Mutating a nanobody against a MarR family regulator

The target is a MarR family winged helix-turn-helix transcriptional regulator from Sphingomonadales.

Target sequence: MNEQFTQQMASRLDSVSAKLVRVVRRDQGSDLISPPRLAALAAIVRAGPLSLSALAAAEQVRAPTMSRVVEELVQEGLVLRETVPADRRSVRISATDAGRSLLERAGKQRVGALTKRLDTLAESEKRALLRAVELLERLTRAG

Starting nanobody, numbered sequentially along the chain: EVQLVESGGGVVQPGGSLRLSCVASRIDFDDNVMAWYRQTPGNQRDWLATITDSGSGVYADSVKGRFTVSRDNAKNTVYLQMNSLRPEDTALYYCRDLFSQYWGQGTLVTVSS

Computed backbone of the complex, before any changes:
């Protein structure tokens, strides 16, 4: 196996990964909660309670941008912004039960869209793809 | 296309109660996270309450203890029970599907003597 083969595989993986995300999003329709709001909500559910600055850093966006997204989520009842009792200058951001429910719904719809596409494959093709997925899971672990 | 129709608005005296309804169509209502808002002329819409698919509610501080959100999935309907109404609750009330981002057309509540 030469270096050129591995580079070609990496290039194709990069391209297919981006395309898969776009195709799945397209199947979900155009009137859904925006990707930036959904991404912020997911980060808050995963890592909250957390500060706005920590959230902005985790999502690699500027703090004013994240502040607007968080305010929109607060004004939908999906997240809470609370002062820390011991330090009133400190603000923590956490998800509500409604925020968690919305994120779960979005995940179920994304998996559903993927399932419909996977169902067009033959059984042997699904098994081959599963082995590739297992390898990708190993490659994305910290190591 | 999502369709949301609010009803139940009207005129009520201070201290009174009203129950608003929001009937949803063309969505998978059982999984929806739904919210209520209100708007006075010249102002932005204010969030009031959000209800999960399982029926749990989250409330804005301004209405906590006075307003209760609930749902009836068999009727594709979300309710807003408003108690101890005050003149400042006078507004056009909207429901919203937070997943699809659709709004209803609103129902008017007037609280006056």
């Amino acid at each position: 196996m030469n270096e050129q083969f591995t580079q070609q595989m990496a290039s194709r993986l990069d391209s297919v990964s981006a395309k898969l995300v776009r195709v799945v999003r397209r199947d979900q329709g155009s009137d859904l909660i925006s990707p930036p709001r959904l991404a912020a909500l997911a980060a808050i559910v995963r890592a909250g309670p957390l500060s706005l600055s920590a959230l902005a850093a985790a999502e690699q966006v500027r703090a004013p941008t994240m502040s607007r997204v968080v305010e929109e989520l607060v004004q939908e009842g999906l997240v809470l912004r609370e002062t820390v009792p011991a330090d009133r200058r400190s603000v923590r951001i956490s998800a509500t039960d409604a925020g968690r429910s919305l994120l779960e719904r979005a995940g179920k719809q994304r998996v559903g869209a993927l399932t419909k596409r996977l169902d067009t494959l033959a059984e042997s093709e699904k098994r081959a793809l599963l082995r590739a997925v297992e390898l990708l899971e190993r490659l994305t672990r910290a190591g | 296309e999502v369709q949301l129709v609010e009803s139940g608005g009207g005129v009520v005296q201070p201290g009174g109660s009203l129950r608003l309804s929001c009937v949803a169509s063309r969505i998978d209502f059982d999984d929806n996270v739904m919210a209520w808002y209100r708007q006075t002329p010249g102002n932005q819409r204010d969030w009031l309450a959000t209800i999960t698919d399982s029926g749990s509610g989250v409330y804005a501080d301004s209405v906590k203890g006075r307003f209760t959100v609930s749902r009836d999935n068999a009727k594709n309907t979300v309710y807003l029970q408003m108690n101890s109404l005050r003149p400042e609750d006078t507004a056009l009330y909207y429901c919203r599907d937070l997943f699809s981002q659709y709004w209803g057309q609103g129902t008017l509540v007037t609280v006056s003597s």

All structures and binding effects described here are predicted by computation, not measured in a laboratory.

Step 1 combines V33Y in the binder's CDR1 with R96K and L98V in CDR3. Val33 rests against target Ala98, Ser101 and Leu102, Arg96 forms a salt bridge with target Glu76, and Leu98 touches target Glu76 and Leu78. Once these mutations are introduced, the nanobody is predicted to be a far weaker binder, with no reliable placement on the target. Tyrosine may crowd the space valine fills, but no single mutation can be blamed. The starting design remains the parent sequence, the best so far and the basis for the next step.

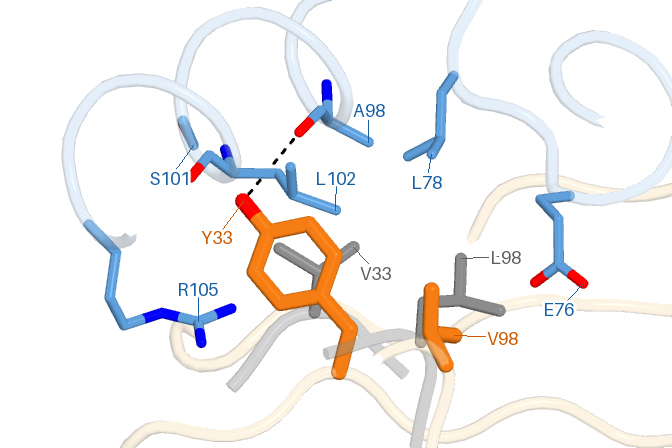
V33Y and L98V near target Glu76, Leu78, Ala98 and Leu102, with old side chains in gray, new ones in orange and target residues in blue. These views use one predicted model apiece and draw its polar contacts as dashes; the description keeps to bonds found in a majority of the models.

Step 2 makes D31T, N32H and L98Y. In CDR1, binder Asp31 hydrogen-bonds to target Arg105 through backbone, and Asn32 bonds to the same arginine; Leu98 lies against target Glu76 and Leu78. The predicted interaction suffers badly, and the set is dropped. No dependable complex emerges, perhaps because both partners of Arg105 change at once.

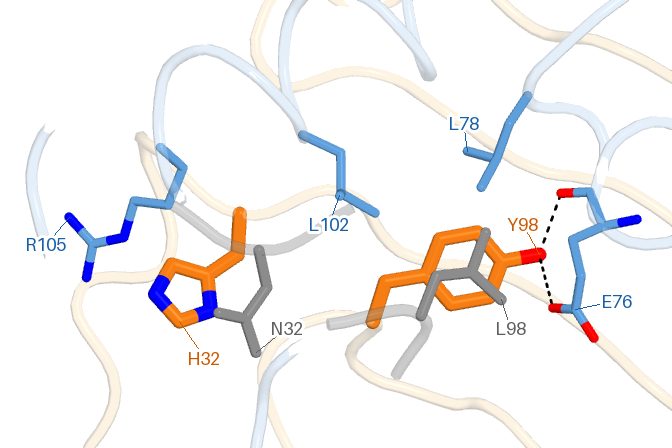
L98Y and N32H near target Glu76, Leu78, Leu102 and Arg105.

Step 3 tries N32E, V33G and T52V. Asn32 bonds to target Arg105, Val33 covers the target helix around Ala98, and Thr52 in CDR2 touches target Asp97 and Ala98. Together they push predicted binding sharply downward and are discarded. The docking is uncertain, though glycine would be expected to forfeit valine's nonpolar contact and loosen the loop.

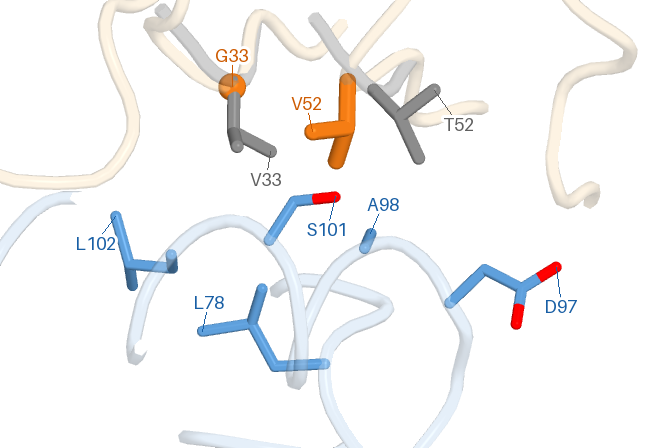
T52V and V33G, overlaid on the parent's pose, near target Asp97, Ala98, Ser101 and Leu102.

Step 4 brings D31E, T50S and T52K. Binder Asp31 contacts target Arg105, Thr50 in CDR2 hydrogen-bonds to the backbone of target Glu76, and Thr52 meets target Asp97 and Ala98. The variant is predicted to bind much worse and is set aside. It has no trustworthy pose; the long lysine may fit poorly, but its effect is not isolated.

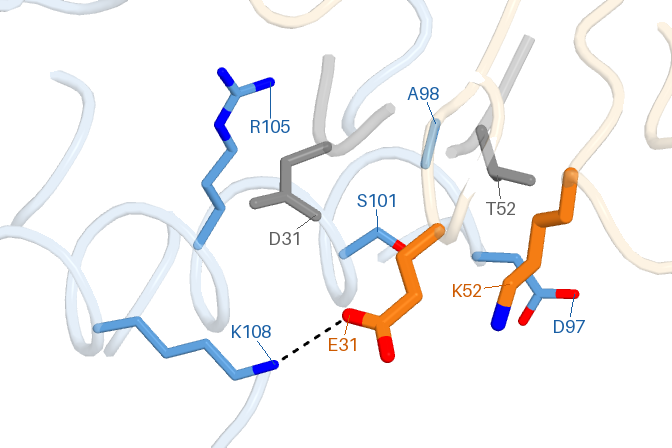
T52K and D31E near target Asp97, Ala98, Arg105 and Lys108.

Step 5 is T52S alone, removing a methyl group beside target Asp97 and Ala98. After T52S, the nanobody is predicted to bind tighter, and the variant becomes the parent sequence. Ser52 keeps both contacts, and binder Ser56 now reaches target Asp97. Two hydrogen bonds disappear, between binder Asp31 and target Arg105 and between binder Tyr37 and target Gln75. The contacts alone do not explain the gain, but losing threonine's branch may let CDR2 settle more comfortably.

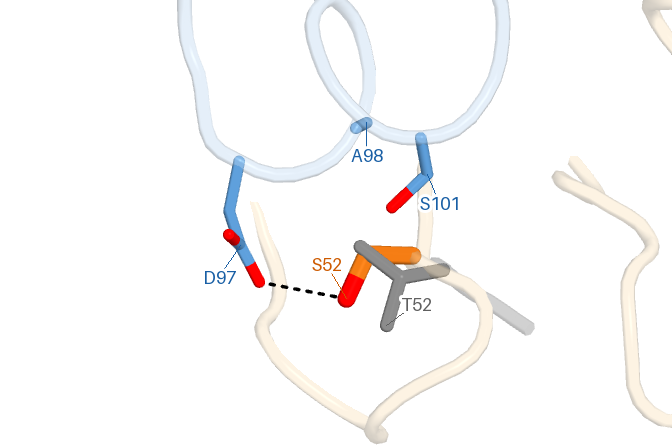
T52S beside target Asp97, Ala98 and Ser101.

Step 6, T50H, replaces the threonine bonded to the backbone of target Glu76. Predicted affinity goes down steeply, so Thr50 stays. No credible complex is found, suggesting that a ring is too large for a site served by a short hydroxyl side chain.

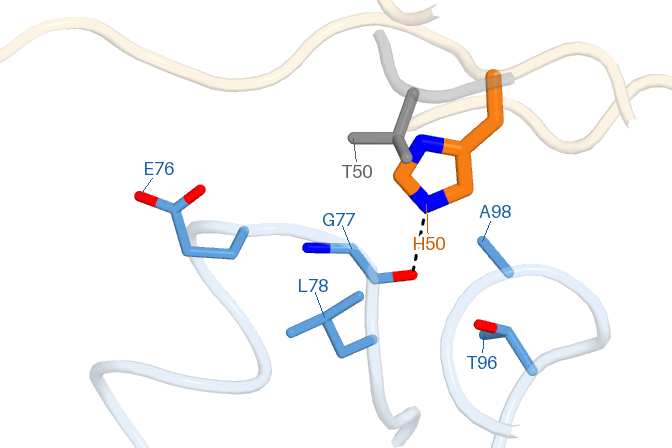
T50H near target Glu76, Gly77, Leu78 and Thr96.

Step 7 joins V33P, L98F and Q101R. Val33 touches target Ala98, Ser101 and Leu102, and Leu98 touches target Leu78. Gln101 in CDR3 lies along target Leu32 and Ile33 and hydrogen-bonds to target Arg37. With these mutations, the nanobody becomes a weaker binder in the prediction, and none is kept. Phe98 adds target Glu76 and Leu102, but Pro33 retains only Ala98, Arg101 merely grazes target Ser30, and binder Phe99 loses its backbone bond to target Ile33. The losses apparently outweigh the ring's added reach.

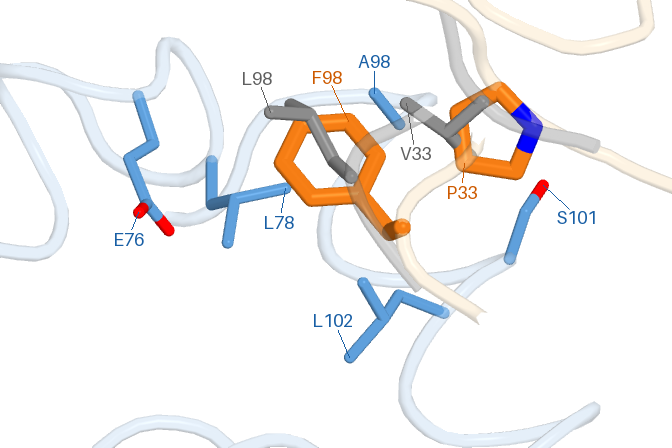
L98F and V33P near target Glu76, Leu78, Ala98 and Leu102.

Step 8, S56N, changes a CDR2 serine resting against target Asp97. The modelled interaction is essentially unaffected, and the parent sequence stands. Asn56 adds a hydrogen bond to Asp97, which may do little more than replace bonds to water.

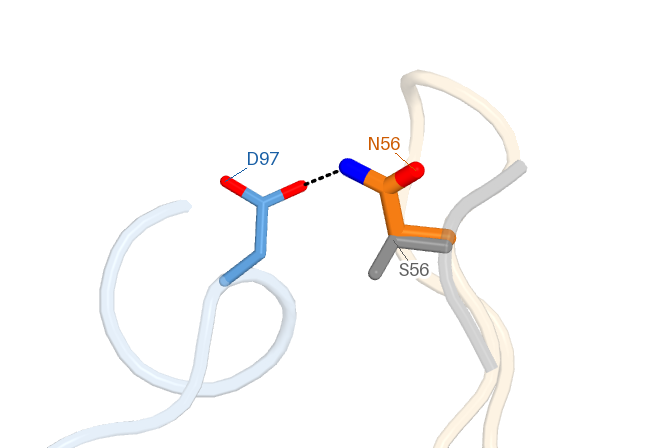
S56N beside target Asp97.

Step 9, S100T, alters a CDR3 residue that only brushes target Asp31 and Leu32. This pushes predicted binding nowhere and is not adopted. Thr100 is just as marginal, presumably because one methyl group adds little reach. Elsewhere, binder Asp53 comes near the like-charged target Glu104.

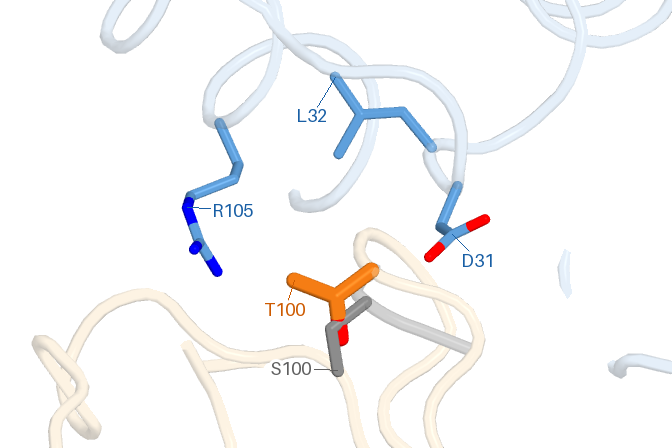
S100T near target Asp31, Leu32 and Arg105.

Step 10, S54A, removes the hydroxyl from a CDR2 residue with no steady target contact. The variant is expected to bind about equally, and Ser54 stays. Alanine finds no lasting partner either, so little seems to be at stake.

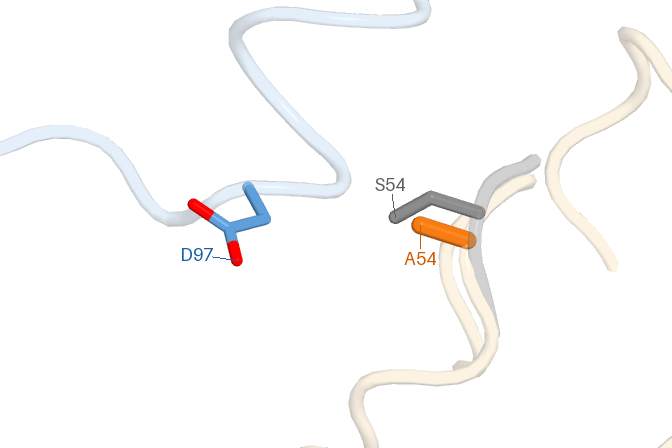
S54A near target Asp97.

Step 11 combines D28E, L98A and F99M. Asp28 in CDR1 skims target Arg105, and Leu98 meets target Leu78. Phe99 spans target Leu32, Leu102, Arg105, Ala106 and Gln109, with a backbone-to-backbone hydrogen bond to target Ile33. After these mutations, the nanobody is predicted to bind more loosely, and they are dropped. Glu28 has no stable contact, Ala98 of the binder loses Leu78, and Met99 keeps the backbone bond but gives up Leu32 and Gln109. Binder Gln101 also loses target Ile33 and Arg37. Thinner nonpolar contact across CDR3 is a plausible cause.

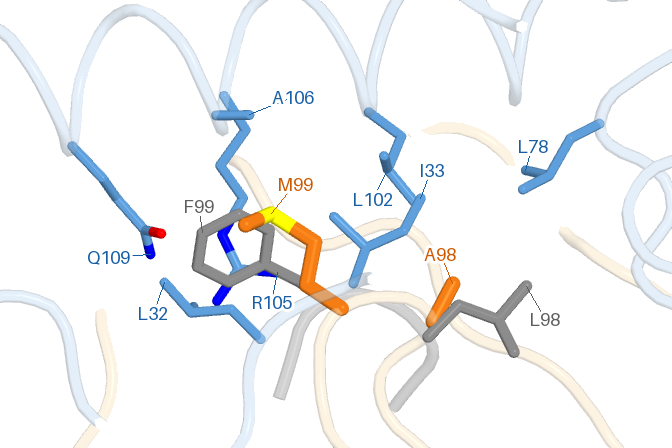
F99M and L98A near target Leu32, Leu78, Leu102 and Arg105.

Step 12, T50M, again replaces the partner of the target's Glu76 backbone. Predicted affinity falls far, and the parent sequence is retained. Like histidine, methionine yields no convincing pose. Both are larger than threonine and lack its hydroxyl, so either crowding or the lost bond could be responsible.

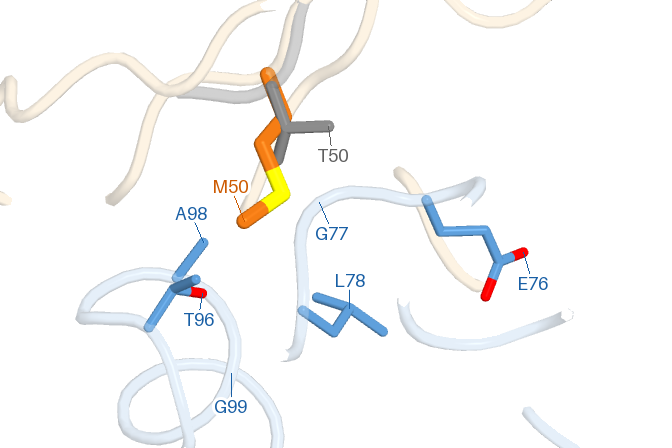
T50M, overlaid on the parent's pose, near target Glu76, Gly77, Leu78 and Thr96.

Step 13, F99L, replaces the ring lying between target Leu32 and the helix carrying Arg105. Once it is introduced, the nanobody is predicted to be neither tighter nor weaker, and Phe99 stays. Leu99 holds target Leu102, Arg105 and Ala106 but loses Leu32, Gln109 and the bond to Ile33. Binder Gln101 releases target Arg37, while binder Asp31 gains contact with Arg105. Covering the helix may be the essential job at position 99.

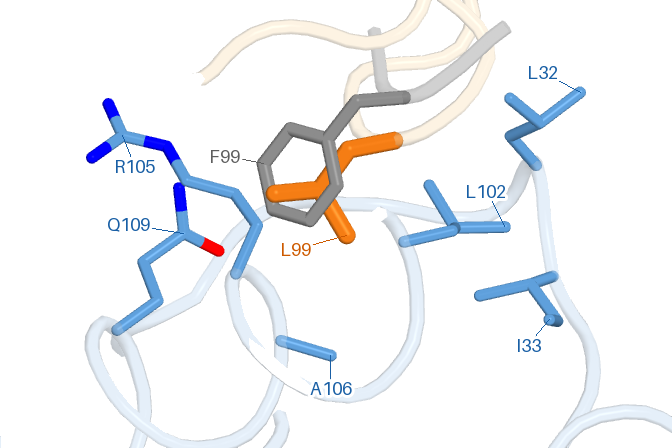
F99L near target Leu32, Leu102, Arg105 and Ala106.

Step 14, S52N, enlarges the serine beside target Asp97 and Ala98. The computed interaction is about unchanged, so serine is kept. Asn52 preserves both contacts and hydrogen-bonds to target Ser101, and binder Asp31 touches target Arg105. The site seems to accept either compact polar residue.

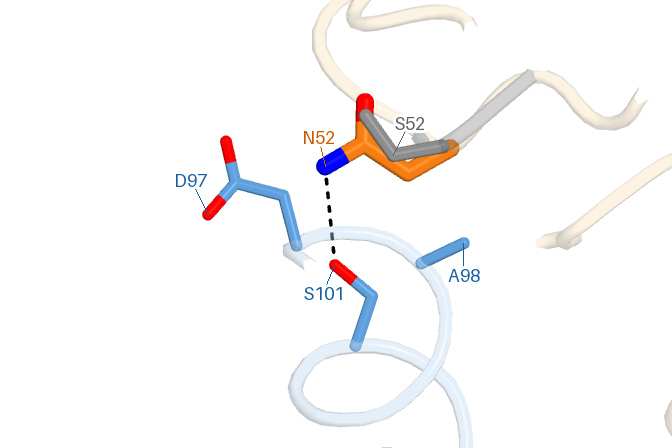
S52N beside target Asp97, Ala98 and Ser101.

Step 15 makes S52W, S54M and Q101N. Ser52 touches target Asp97 and Ala98, Ser54 has no regular partner, and Gln101 contacts target Leu32, Ile33 and Arg37. The set drives predicted binding strongly downward and is discarded. The placement is unreliable; tryptophan's bulk at position 52 is a suspect, though not tested alone.

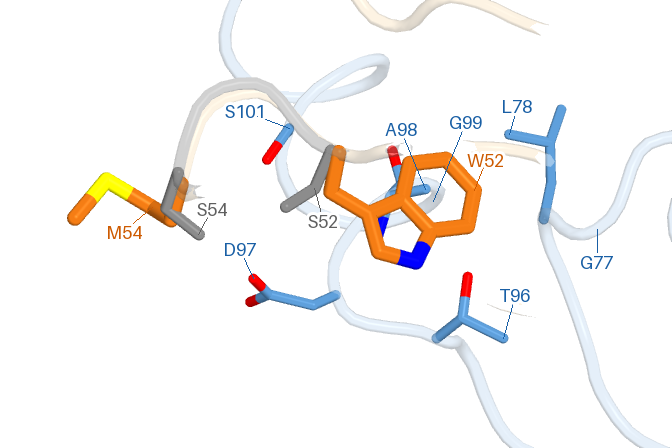
S52W and S54M, overlaid on the parent's pose, near target Thr96, Asp97, Ala98 and Ser101.

Step 16 tries S54H, L98F and F99I. Ser54 is free of steady contact, Leu98 touches target Leu78, and Phe99 spans target Leu32 and the Arg105 helix. The variant is predicted to bind worse and is not kept. His54 hardly reaches the target, Phe98 trades Leu78 for Glu76, and Ile99 retains only Leu32 and Arg105. Binder Val33 and Gln101 also lose contacts. Unlike leucine, isoleucine here misses target Leu102 and Ala106, which may contribute.

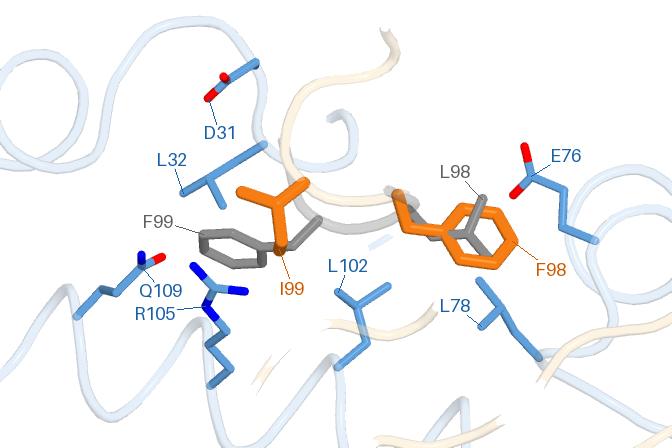
F99I and L98F near target Leu32, Glu76, Leu78, Leu102 and Arg105.

Step 17 combines N32D, D53S and S100F. Asn32 hydrogen-bonds to target Arg105, Asp53 in CDR2 bonds to target Ser101, and Ser100 only brushes target Asp31 and Leu32. After these mutations, the nanobody is expected to bind tighter, and the variant becomes the parent sequence. Asp32 forms a salt bridge with Arg105, Ser53 bonds to Ser101 through backbone as well as side chain, and Phe100 lies against target Leu32, Arg105 and Gln109. Binder Asp31 gains target Lys108 and Phe99 gains side-chain contact with target Ile33, although binder Arg26 nears the like-charged Arg105 and the bond to target Arg37 is lost. Charge pairing, added nonpolar contact and removal of an acid near target Glu104 could all help, but their shares cannot be separated.

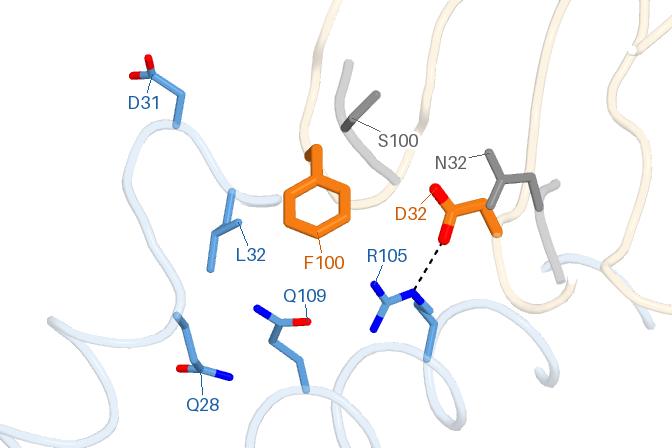
S100F and N32D near target Asp31, Leu32, Arg105 and Gln109.

Step 18, F100Y, adds a hydroxyl to the ring touching target Leu32, Arg105 and Gln109. Predicted affinity stays about the same, and Phe100 is retained. Tyr100 keeps Leu32 and hydrogen-bonds to Arg105 but loses Gln109, apparently an even exchange.

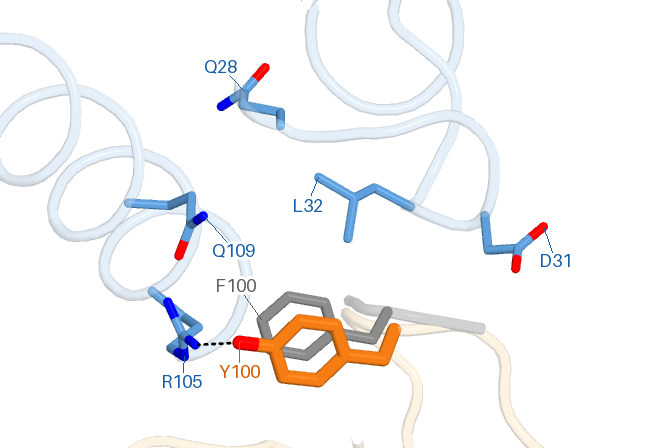
F100Y near target Leu32, Arg105 and Gln109.

The best design is that of step 17, carrying N32D, T52S, D53S and S100F. It is predicted to bind far better than the start, with moderate confidence in the modelled interface.

Final sequence: EVQLVESGGGVVQPGGSLRLSCVASRIDFDDDVMAWYRQTPGNQRDWLATISSSGSGVYADSVKGRFTVSRDNAKNTVYLQMNSLRPEDTALYYCRDLFFQYWGQGTLVTVSS

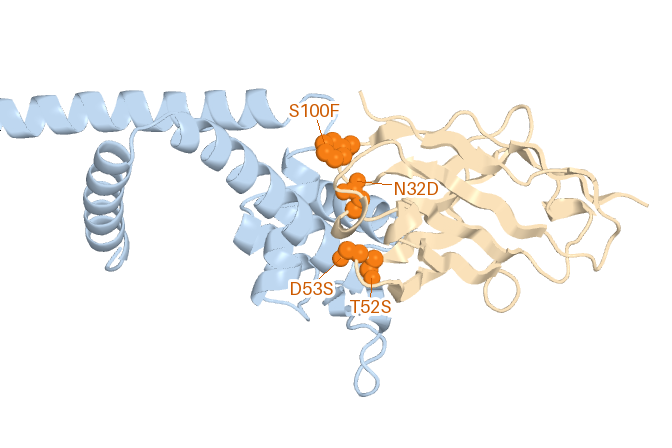
The whole final complex, with the target in pale blue, the binder in pale orange and side chains that differ from the start as orange spheres.

The predictions favor a binder that covers the target's nonpolar residues and pairs with the charges around them. Binder Val33 and Leu98 supply medium-sized hydrophobic side chains against target Leu102 and Leu78, respectively. Position 99 accepts phenylalanine or leucine against Leu102 and Ala106, and position 100 either phenylalanine or tyrosine against target Leu32. In the best model, binder Asp31 and Asp32 pair with target Lys108 and Arg105, binder Arg96 pairs with target Glu76, and framework Trp47 rests on target Gln75 to Gly77.

In CDR2, the predictions favor small polar residues: threonine at 50 for the target's Glu76 backbone, serine or asparagine at 52 and 56 near target Asp97, and serine at 53 facing target Ser101. The clearest thing to avoid is a larger residue lacking the hydroxyl at 50. Bulk at 52 and departures from Val33 or Leu98 also look unfavorable, though these appear only in combinations. An extra hydrogen bond by itself brings no predicted gain.